Biochemist: The target is a bacterial DUF2007 domain-containing protein: MKNHTLVLCESKIIISGLSLLLKENGFTPIVKSGTIPGYDLTLDMDELYVDNEDLESSKKYVEVYKQQIEKKD

The starting binder is a nanobody, numbered sequentially: QVQLQESGGGLVQPGGSLRLSCSASGSTISSYVMGWYRQALGKQRELVANILVTGDTKYIDSVKGRFTISRDNAKNMVYLQMNSLKPEDTAVYFCNARDTSNPFARDDAQYWGQGTQVTVSS

Computed backbone of the complex, before any changes:
Amino acid sequence: MKNHTLVLCESKIIISGLSLLLKENGFTPIVKSGTIPGYDLTLDMDELYVDNEDLESSKKYVEVYKQQIEKKD
Amino acid sequence: QVQLQESGGGLVQPGGSLRLSCSASGSTISSYVMGWYRQALGKQRELVANILVTGDTKYIDSVKGRFTISRDNAKNMVYLQMNSLKPEDTAVYFCNARDTSNPFARDDAQYWGQGTQVTVSS
Repeated sequence: MKNHTLVLCESKIIISGLSLLLKENGFTPIVKSGTIPGYDLTLDMDELYVDNEDLESSKKYVEVYKQQIEKKD
Repeated sequence: QVQLQESGGGLVQPGGSLRLSCSASGSTISSYVMGWYRQALGKQRELVANILVTGDTKYIDSVKGRFTISRDNAKNMVYLQMNSLKPEDTAVYFCNARDTSNPFARDDAQYWGQGTQVTVSS
């Protein structure tokens, strides 16, 4: 079913934090592990998806979170 | 359903620059995650950079600050600007389109170009 948008691809720790933030604010993000093409599944990047209906309303939380992780880098 | 054709590869001196282009046909790329991968002789194909539908970009550490991925949805083109090239960047570079609209699918639909050779040598 083609209803989702991939909004962030990052480490497990970063994606886990964003997933929690979105859930706390009433969203239902989907997380997929090890899905980036490249034949080496040991890259350990996760992907976070939001439903297309939630894309615009979740955008502010995603952007704030990304700015926070850049400062703590 | 989408066909990809890379161009812009070649031989370049260390420190030089190249711009790779990926021309897509058969379908618009606006709904795909687009990426560049590379494969050096004797190595596995690796991600270099991707650009999400949202415009967000991700780079592997070894190319950060040197490479820039971009997309032009109106022209159905993806680019990789490669600056400060090093011998370690020598590889065949592949354009990739990935349909990520269904996270519940077992595998995403993916499409690959045939690749373009980049050789960085003094």

How does it sit?

Structural biologist: Its CDR2 lies against the target's Leu6 to Glu10 strand, while CDR3 reaches the target's N-terminus, Ile30 and Glu47. Framework Tyr37 hydrogen-bonds to the backbone of target Pro37. All structures and outcomes here are computed predictions, not measurements.

Biochemist: Binder Ser101 packs against target Lys2 and makes backbone hydrogen bonds with Asn3 and His4. Does Ser101Asp lower predicted binding?

Structural biologist: Yes, it drops. Aspartate forms a salt bridge with Lys2, but those backbone bonds vanish, as does binder Asp99's bridge to Lys2. The trade seems unfavorable.

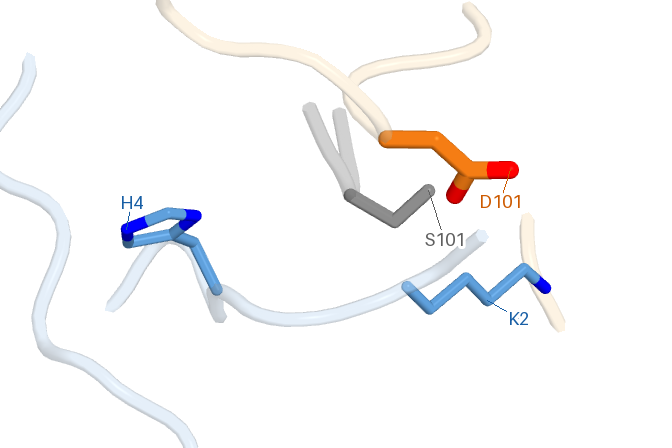
Ser101Asp beside target Lys2 and His4, with the old side chain gray, the new one orange and target residues blue. Each close-up shows one of several predicted models, with close polar atoms joined by dashes; the discussion ignores those that don't recur across predictions.

Biochemist: Binder Asp108 sits near the like-charged target Glu47. Is Asp108Arg predicted to be stronger or weaker?

Structural biologist: Weaker. Arginine bridges to Glu47 and hydrogen-bonds to target Ser33 and Tyr49, but binder Phe104 and Ala105 lose contacts, suggesting a displaced CDR3.

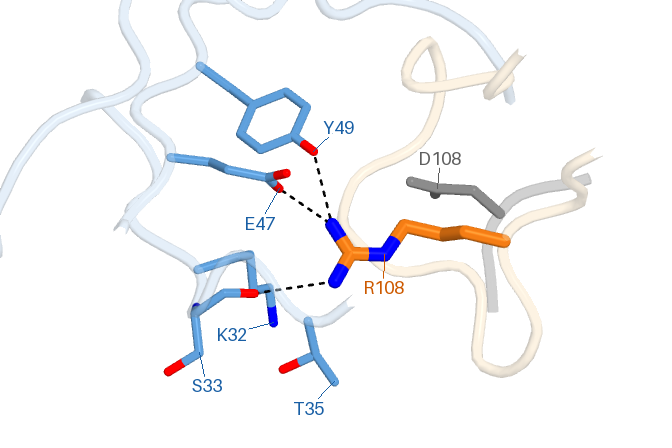
Asp108Arg with target Ser33, Glu47 and Tyr49.

Biochemist: Binder Asp99 forms a salt bridge with target Lys2. Is Asp99Leu predicted to bind worse?

Structural biologist: Yes, far worse, with no reliable pose. Leucine cannot pair with lysine, which probably costs an anchor.

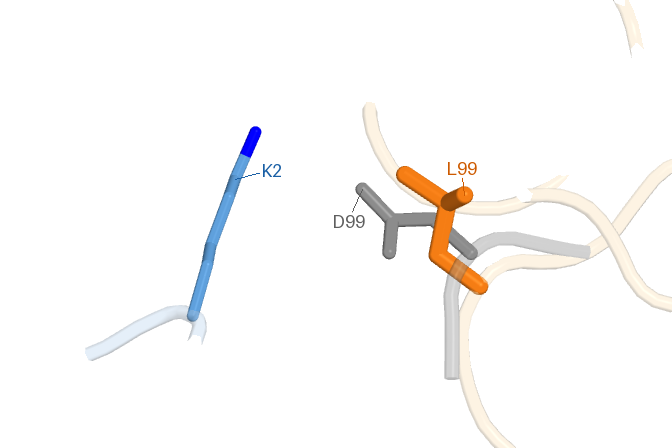
Asp99Leu laid onto the earlier design's pose, near target Lys2.

Biochemist: Binder Asn102 touches target Met1 and Lys2, hydrogen-bonding to Met1's backbone. What happens with Asn102Phe?

Structural biologist: Predicted binding falls sharply, and the placement becomes uncertain. The ring cannot supply that hydrogen bond and may be too bulky.

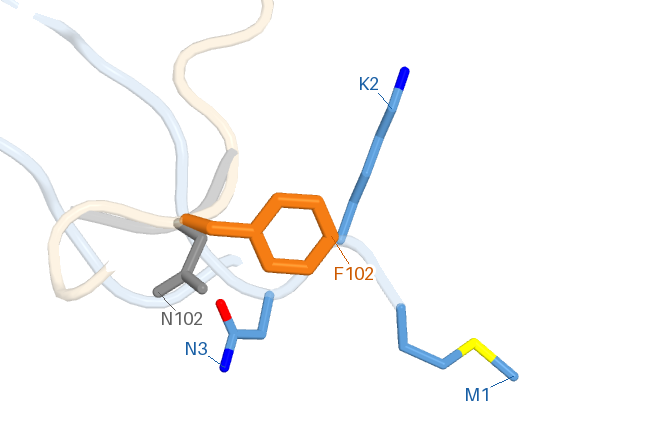
Asn102Phe with target Met1, Lys2 and Asn3.

Biochemist: In CDR1, Val33 grazes target Leu6. Does Val33Tyr reduce predicted binding?

Structural biologist: Yes, it drops. Tyrosine packs against Leu6, but binder Phe104 loses target His4. The added bulk may nudge CDR3 aside.

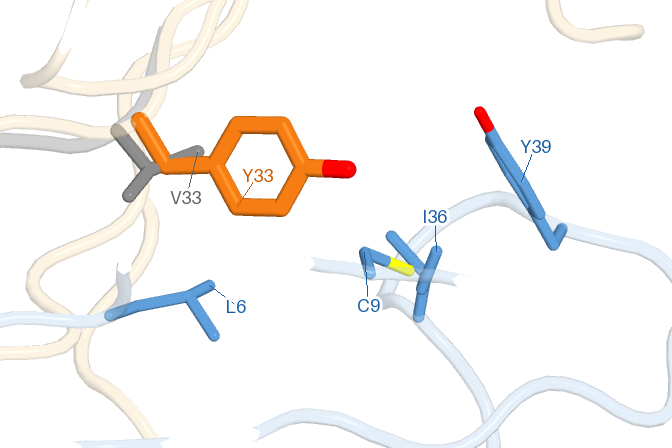
Val33Tyr with target Leu6 and Cys9.

Biochemist: Binder Lys58 has a salt bridge to target Glu10 and rests on Met45. Is Lys58Tyr stronger or weaker?

Structural biologist: Stronger, by prediction, so it becomes the best design so far. Tyrosine covers target Cys9, Glu10 and Met45, while binder Leu47 and Leu52 gain contacts. Broad packing apparently outweighs the salt bridge.

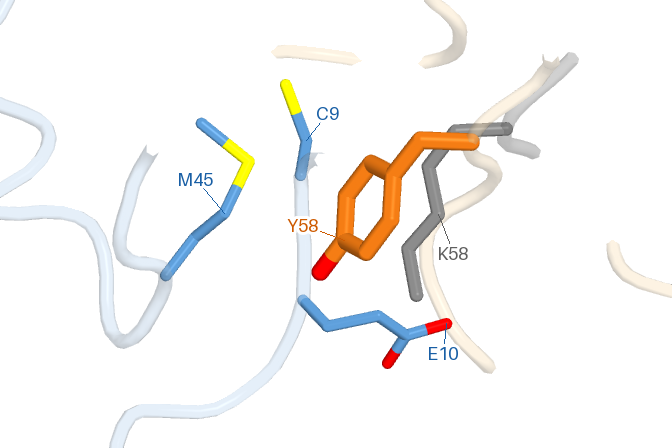
Lys58Tyr with target Cys9, Glu10 and Met45.

Biochemist: Binder Asp56 pairs with target Lys66 but lies near Glu63. Is adding Asp56Asn worse?

Structural biologist: No, the predictions are comparable, and Asp56 stays. Asparagine hydrogen-bonds to Lys66 and the target's Val7 backbone. Losing both an attraction and a repulsion may roughly cancel.

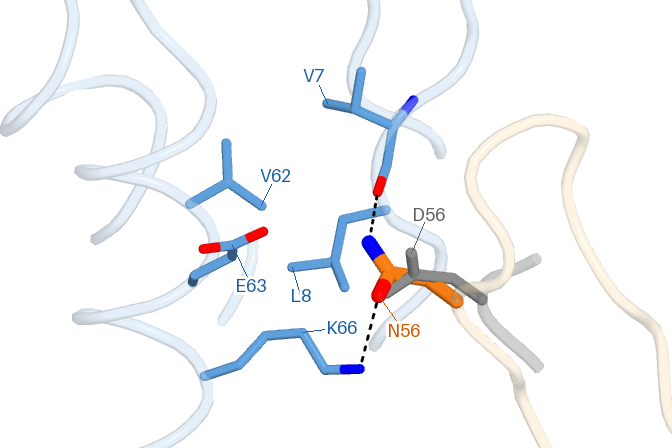
Asp56Asn with target Val7, Glu63 and Lys66.

Biochemist: Binder Ser101 still lies along target Lys2 to His4. What does Ser101Ile do?

Structural biologist: Predicted binding decreases steeply, with no trustworthy pose. A branched side chain may keep the two backbones from pairing.

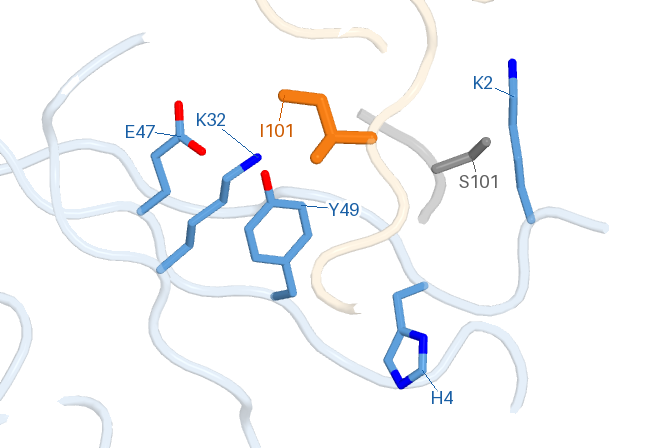
Ser101Ile with target Lys2 and His4.

Biochemist: Binder Asp108 now only brushes target Lys32, Pro37 and Tyr49. Does predicted binding drop with Asp108Glu?

Structural biologist: No, it climbs, making Lys58Tyr/Asp108Glu the best design so far. Glutamate just grazes target Ile36, and binder Tyr37 gains target Leu41. These contacts don't clearly explain the improvement.

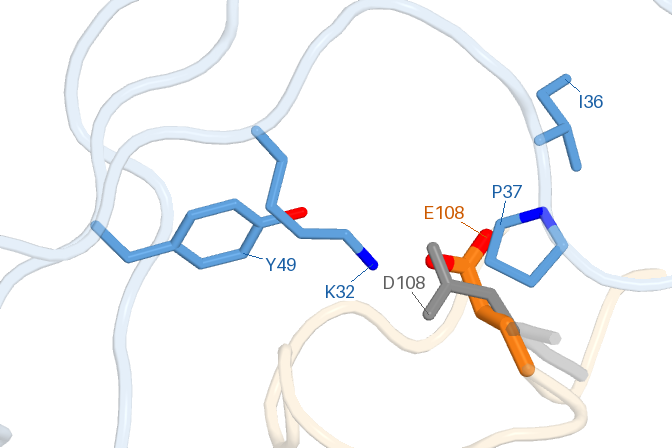
Asp108Glu with target Lys32, Ile36, Pro37 and Tyr49.

Biochemist: Binder Tyr58 covers target Cys9, Glu10 and Met45, and here hydrogen-bonds to Asp44's backbone. Is Tyr58Leu stronger or weaker?

Structural biologist: Weaker in the model. Leucine keeps Cys9 and Met45 but loses Glu10 and the hydrogen bond, and neighboring packing thins. Hydrophobicity alone seems insufficient.

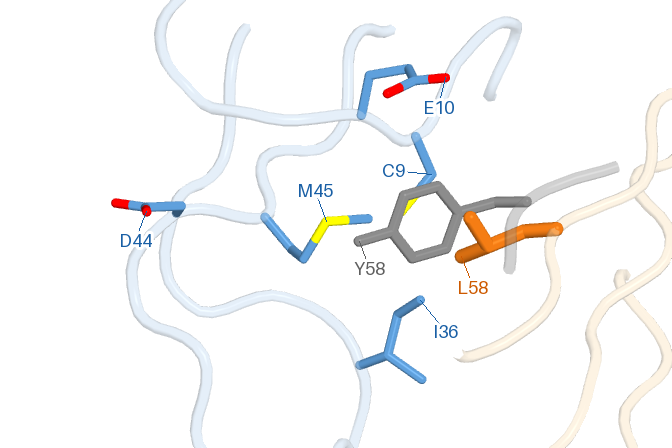
Tyr58Leu with target Cys9, Glu10, Asp44 and Met45.

Biochemist: Binder Val33 still skims target Leu6. Is Val33Tyr worse on this background?

Structural biologist: Yes, predicted to be far worse, and without a dependable pose. Crowding is again a plausible cause.

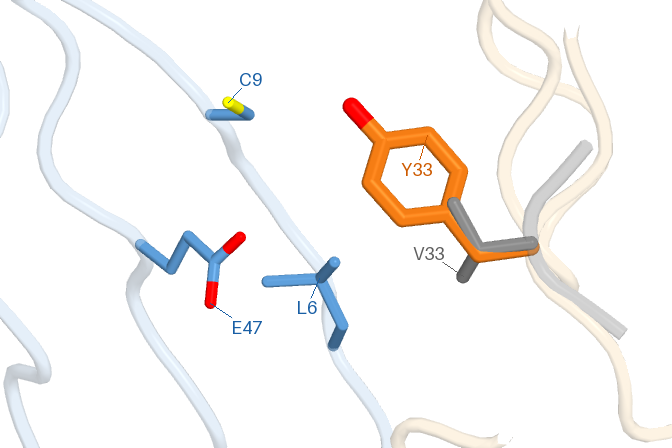
Val33Tyr with target Leu6, Cys9 and Glu47.

Biochemist: And if Ser101Leu replaces the serine that pairs with target Asn3 and His4?

Structural biologist: Predicted binding plunges, and no convincing complex emerges. Moving the branch farther from the backbone doesn't help, so size may be the problem.

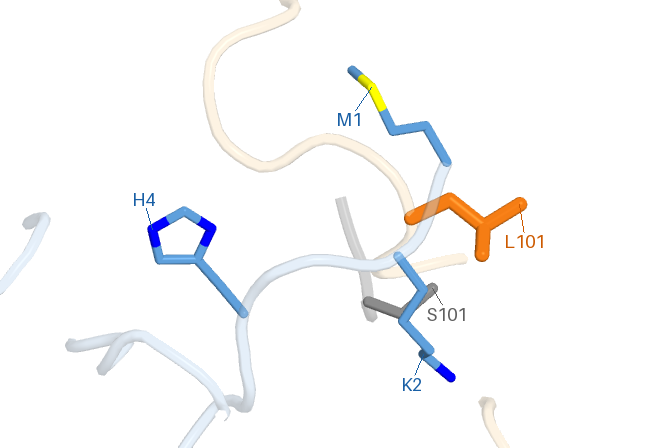
Ser101Leu with target Met1, Lys2 and His4.

Biochemist: Binder Leu52 packs along target Leu6 through Cys9. Does Leu52Phe lower predicted binding?

Structural biologist: Yes, drastically, leaving the pose unresolved. Leucine probably fits this strand too closely for a rigid ring to substitute.

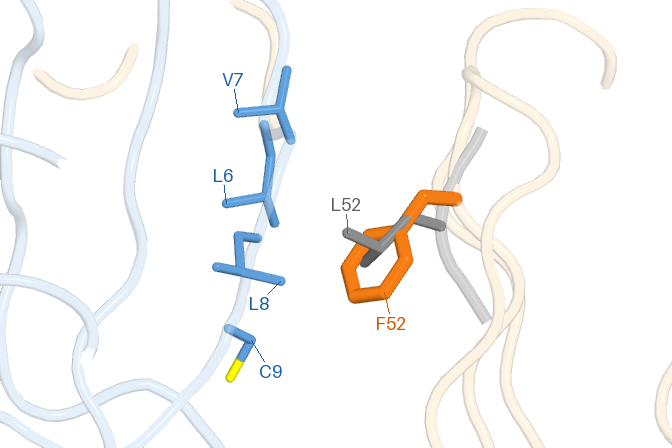
Leu52Phe with target Leu6, Val7, Leu8 and Cys9.

Biochemist: Binder Arg106 hardly reaches target Pro37 and Gly38. Is Arg106Lys stronger or weaker?

Structural biologist: Neither: it is predicted about on par, and Arg106 stays. Lysine keeps the charge and the same faint contacts, suggesting a peripheral position.

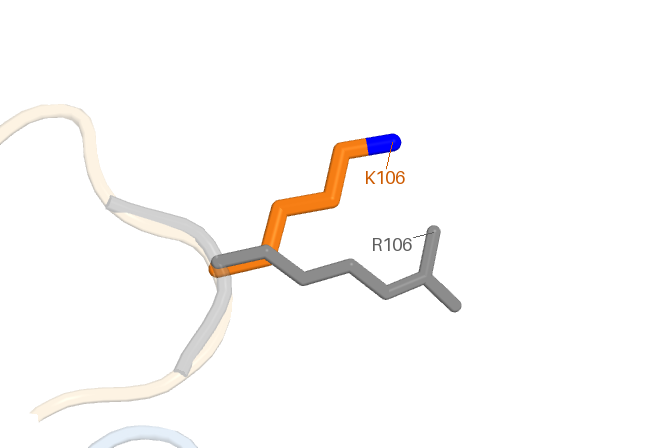
Arg106Lys, with no target residue close enough to be drawn.

Biochemist: Binder Ser101 retains its contacts with target Lys2 to His4. Is Ser101Ile worse now that Glu108 is present?

Structural biologist: Yes, far worse in the prediction, again with no reliable placement. The spot seems just as cramped.

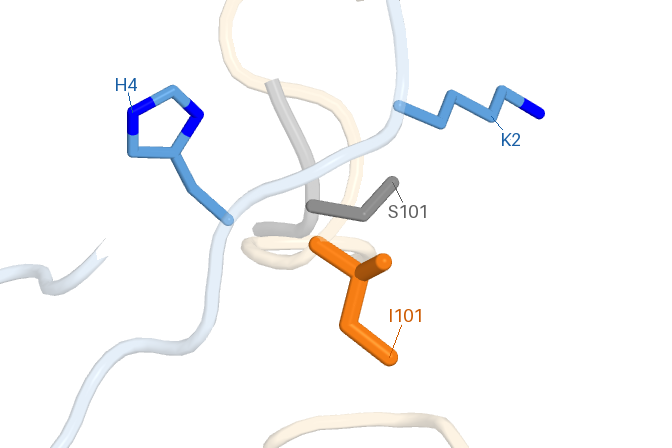
Ser101Ile laid onto the earlier design's pose, near target Lys2 and His4.

Biochemist: What happens if Val33Ala shortens the side chain grazing target Leu6?

Structural biologist: Predicted binding increases, and the mutation joins the best design so far. Alanine makes no steady contact, but the framework's contacts rearrange. Some are lost, while binder Tyr37, Gln44 and Arg45 gain packing on target Pro37, Leu41 and Tyr39, respectively. Less bulk may let the nanobody settle differently.

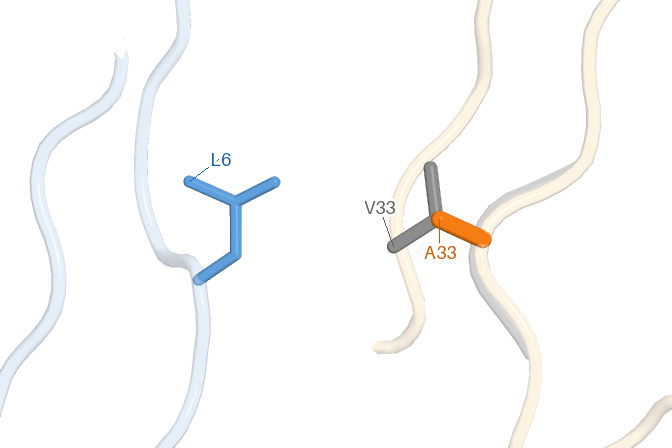
Val33Ala beside target Leu6.

Biochemist: Binder Asn50 lightly touches target Cys9 and Met45. Does predicted binding drop with Asn50Met?

Structural biologist: Yes, it drops. Methionine only brushes target Leu6 and Cys9, while binder Arg45, Arg98 and Trp112 lose contacts with the target's Ile36 to Tyr39 loop. The longer chain may shift the pose.

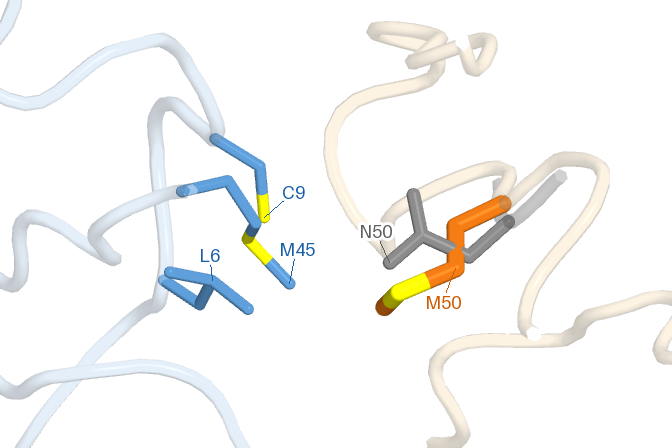
Asn50Met with target Leu6, Cys9 and Met45.

Biochemist: Binder Tyr58 still covers target Cys9, Glu10 and Met45. Is Tyr58Arg stronger or weaker?

Structural biologist: Much weaker, the model predicts. Arginine restores the Glu10 salt bridge and keeps Met45, but loses Cys9, and the framework loses contacts with target Tyr39 and Leu41. As with lysine, charge seems a poor substitute for the ring.

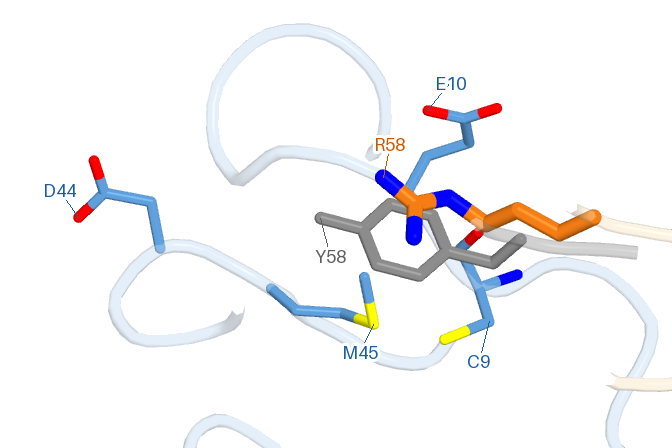
Tyr58Arg with target Cys9, Glu10 and Met45.

Biochemist: Which design comes out best overall?

Structural biologist: Val33Ala/Lys58Tyr/Asp108Glu, predicted to bind far better than the start, with a confidently modelled interface: QVQLQESGGGLVQPGGSLRLSCSASGSTISSYAMGWYRQALGKQRELVANILVTGDTYYIDSVKGRFTISRDNAKNMVYLQMNSLKPEDTAVYFCNARDTSNPFARDEAQYWGQGTQVTVSS

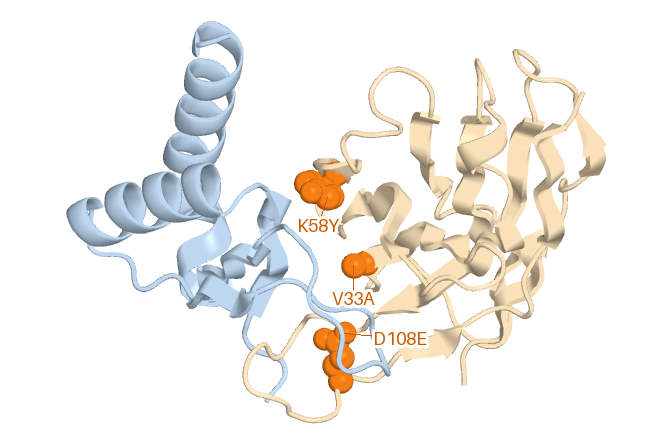
The final complex, with the target pale blue, the binder pale orange and the changed side chains as orange spheres.

Biochemist: So what does this target want from a binder?

Structural biologist: The predictions favor leucine at binder position 52 against the target's Leu6 to Cys9 strand, and tyrosine at 58 across Cys9, Glu10 and Met45. At the target's N-terminus, they favor acidic Asp99 for Lys2, small Ser101 for backbone pairing and polar Asn102 for Met1. Binder Arg98 pairs with target Glu47, Pro103 and Phe104 cover His4 and Ile30, and the framework holds the Ile36 to Leu43 loop, though substitutions at those binder positions are untested.

Small alanine is preferred at 33 and glutamate at 108, while 56 and 106 tolerate conservative swaps. The predictions argue against extra bulk at 33, 50, 52, 101 and 102, and against salt bridges that come at the cost of backbone pairing or broad packing.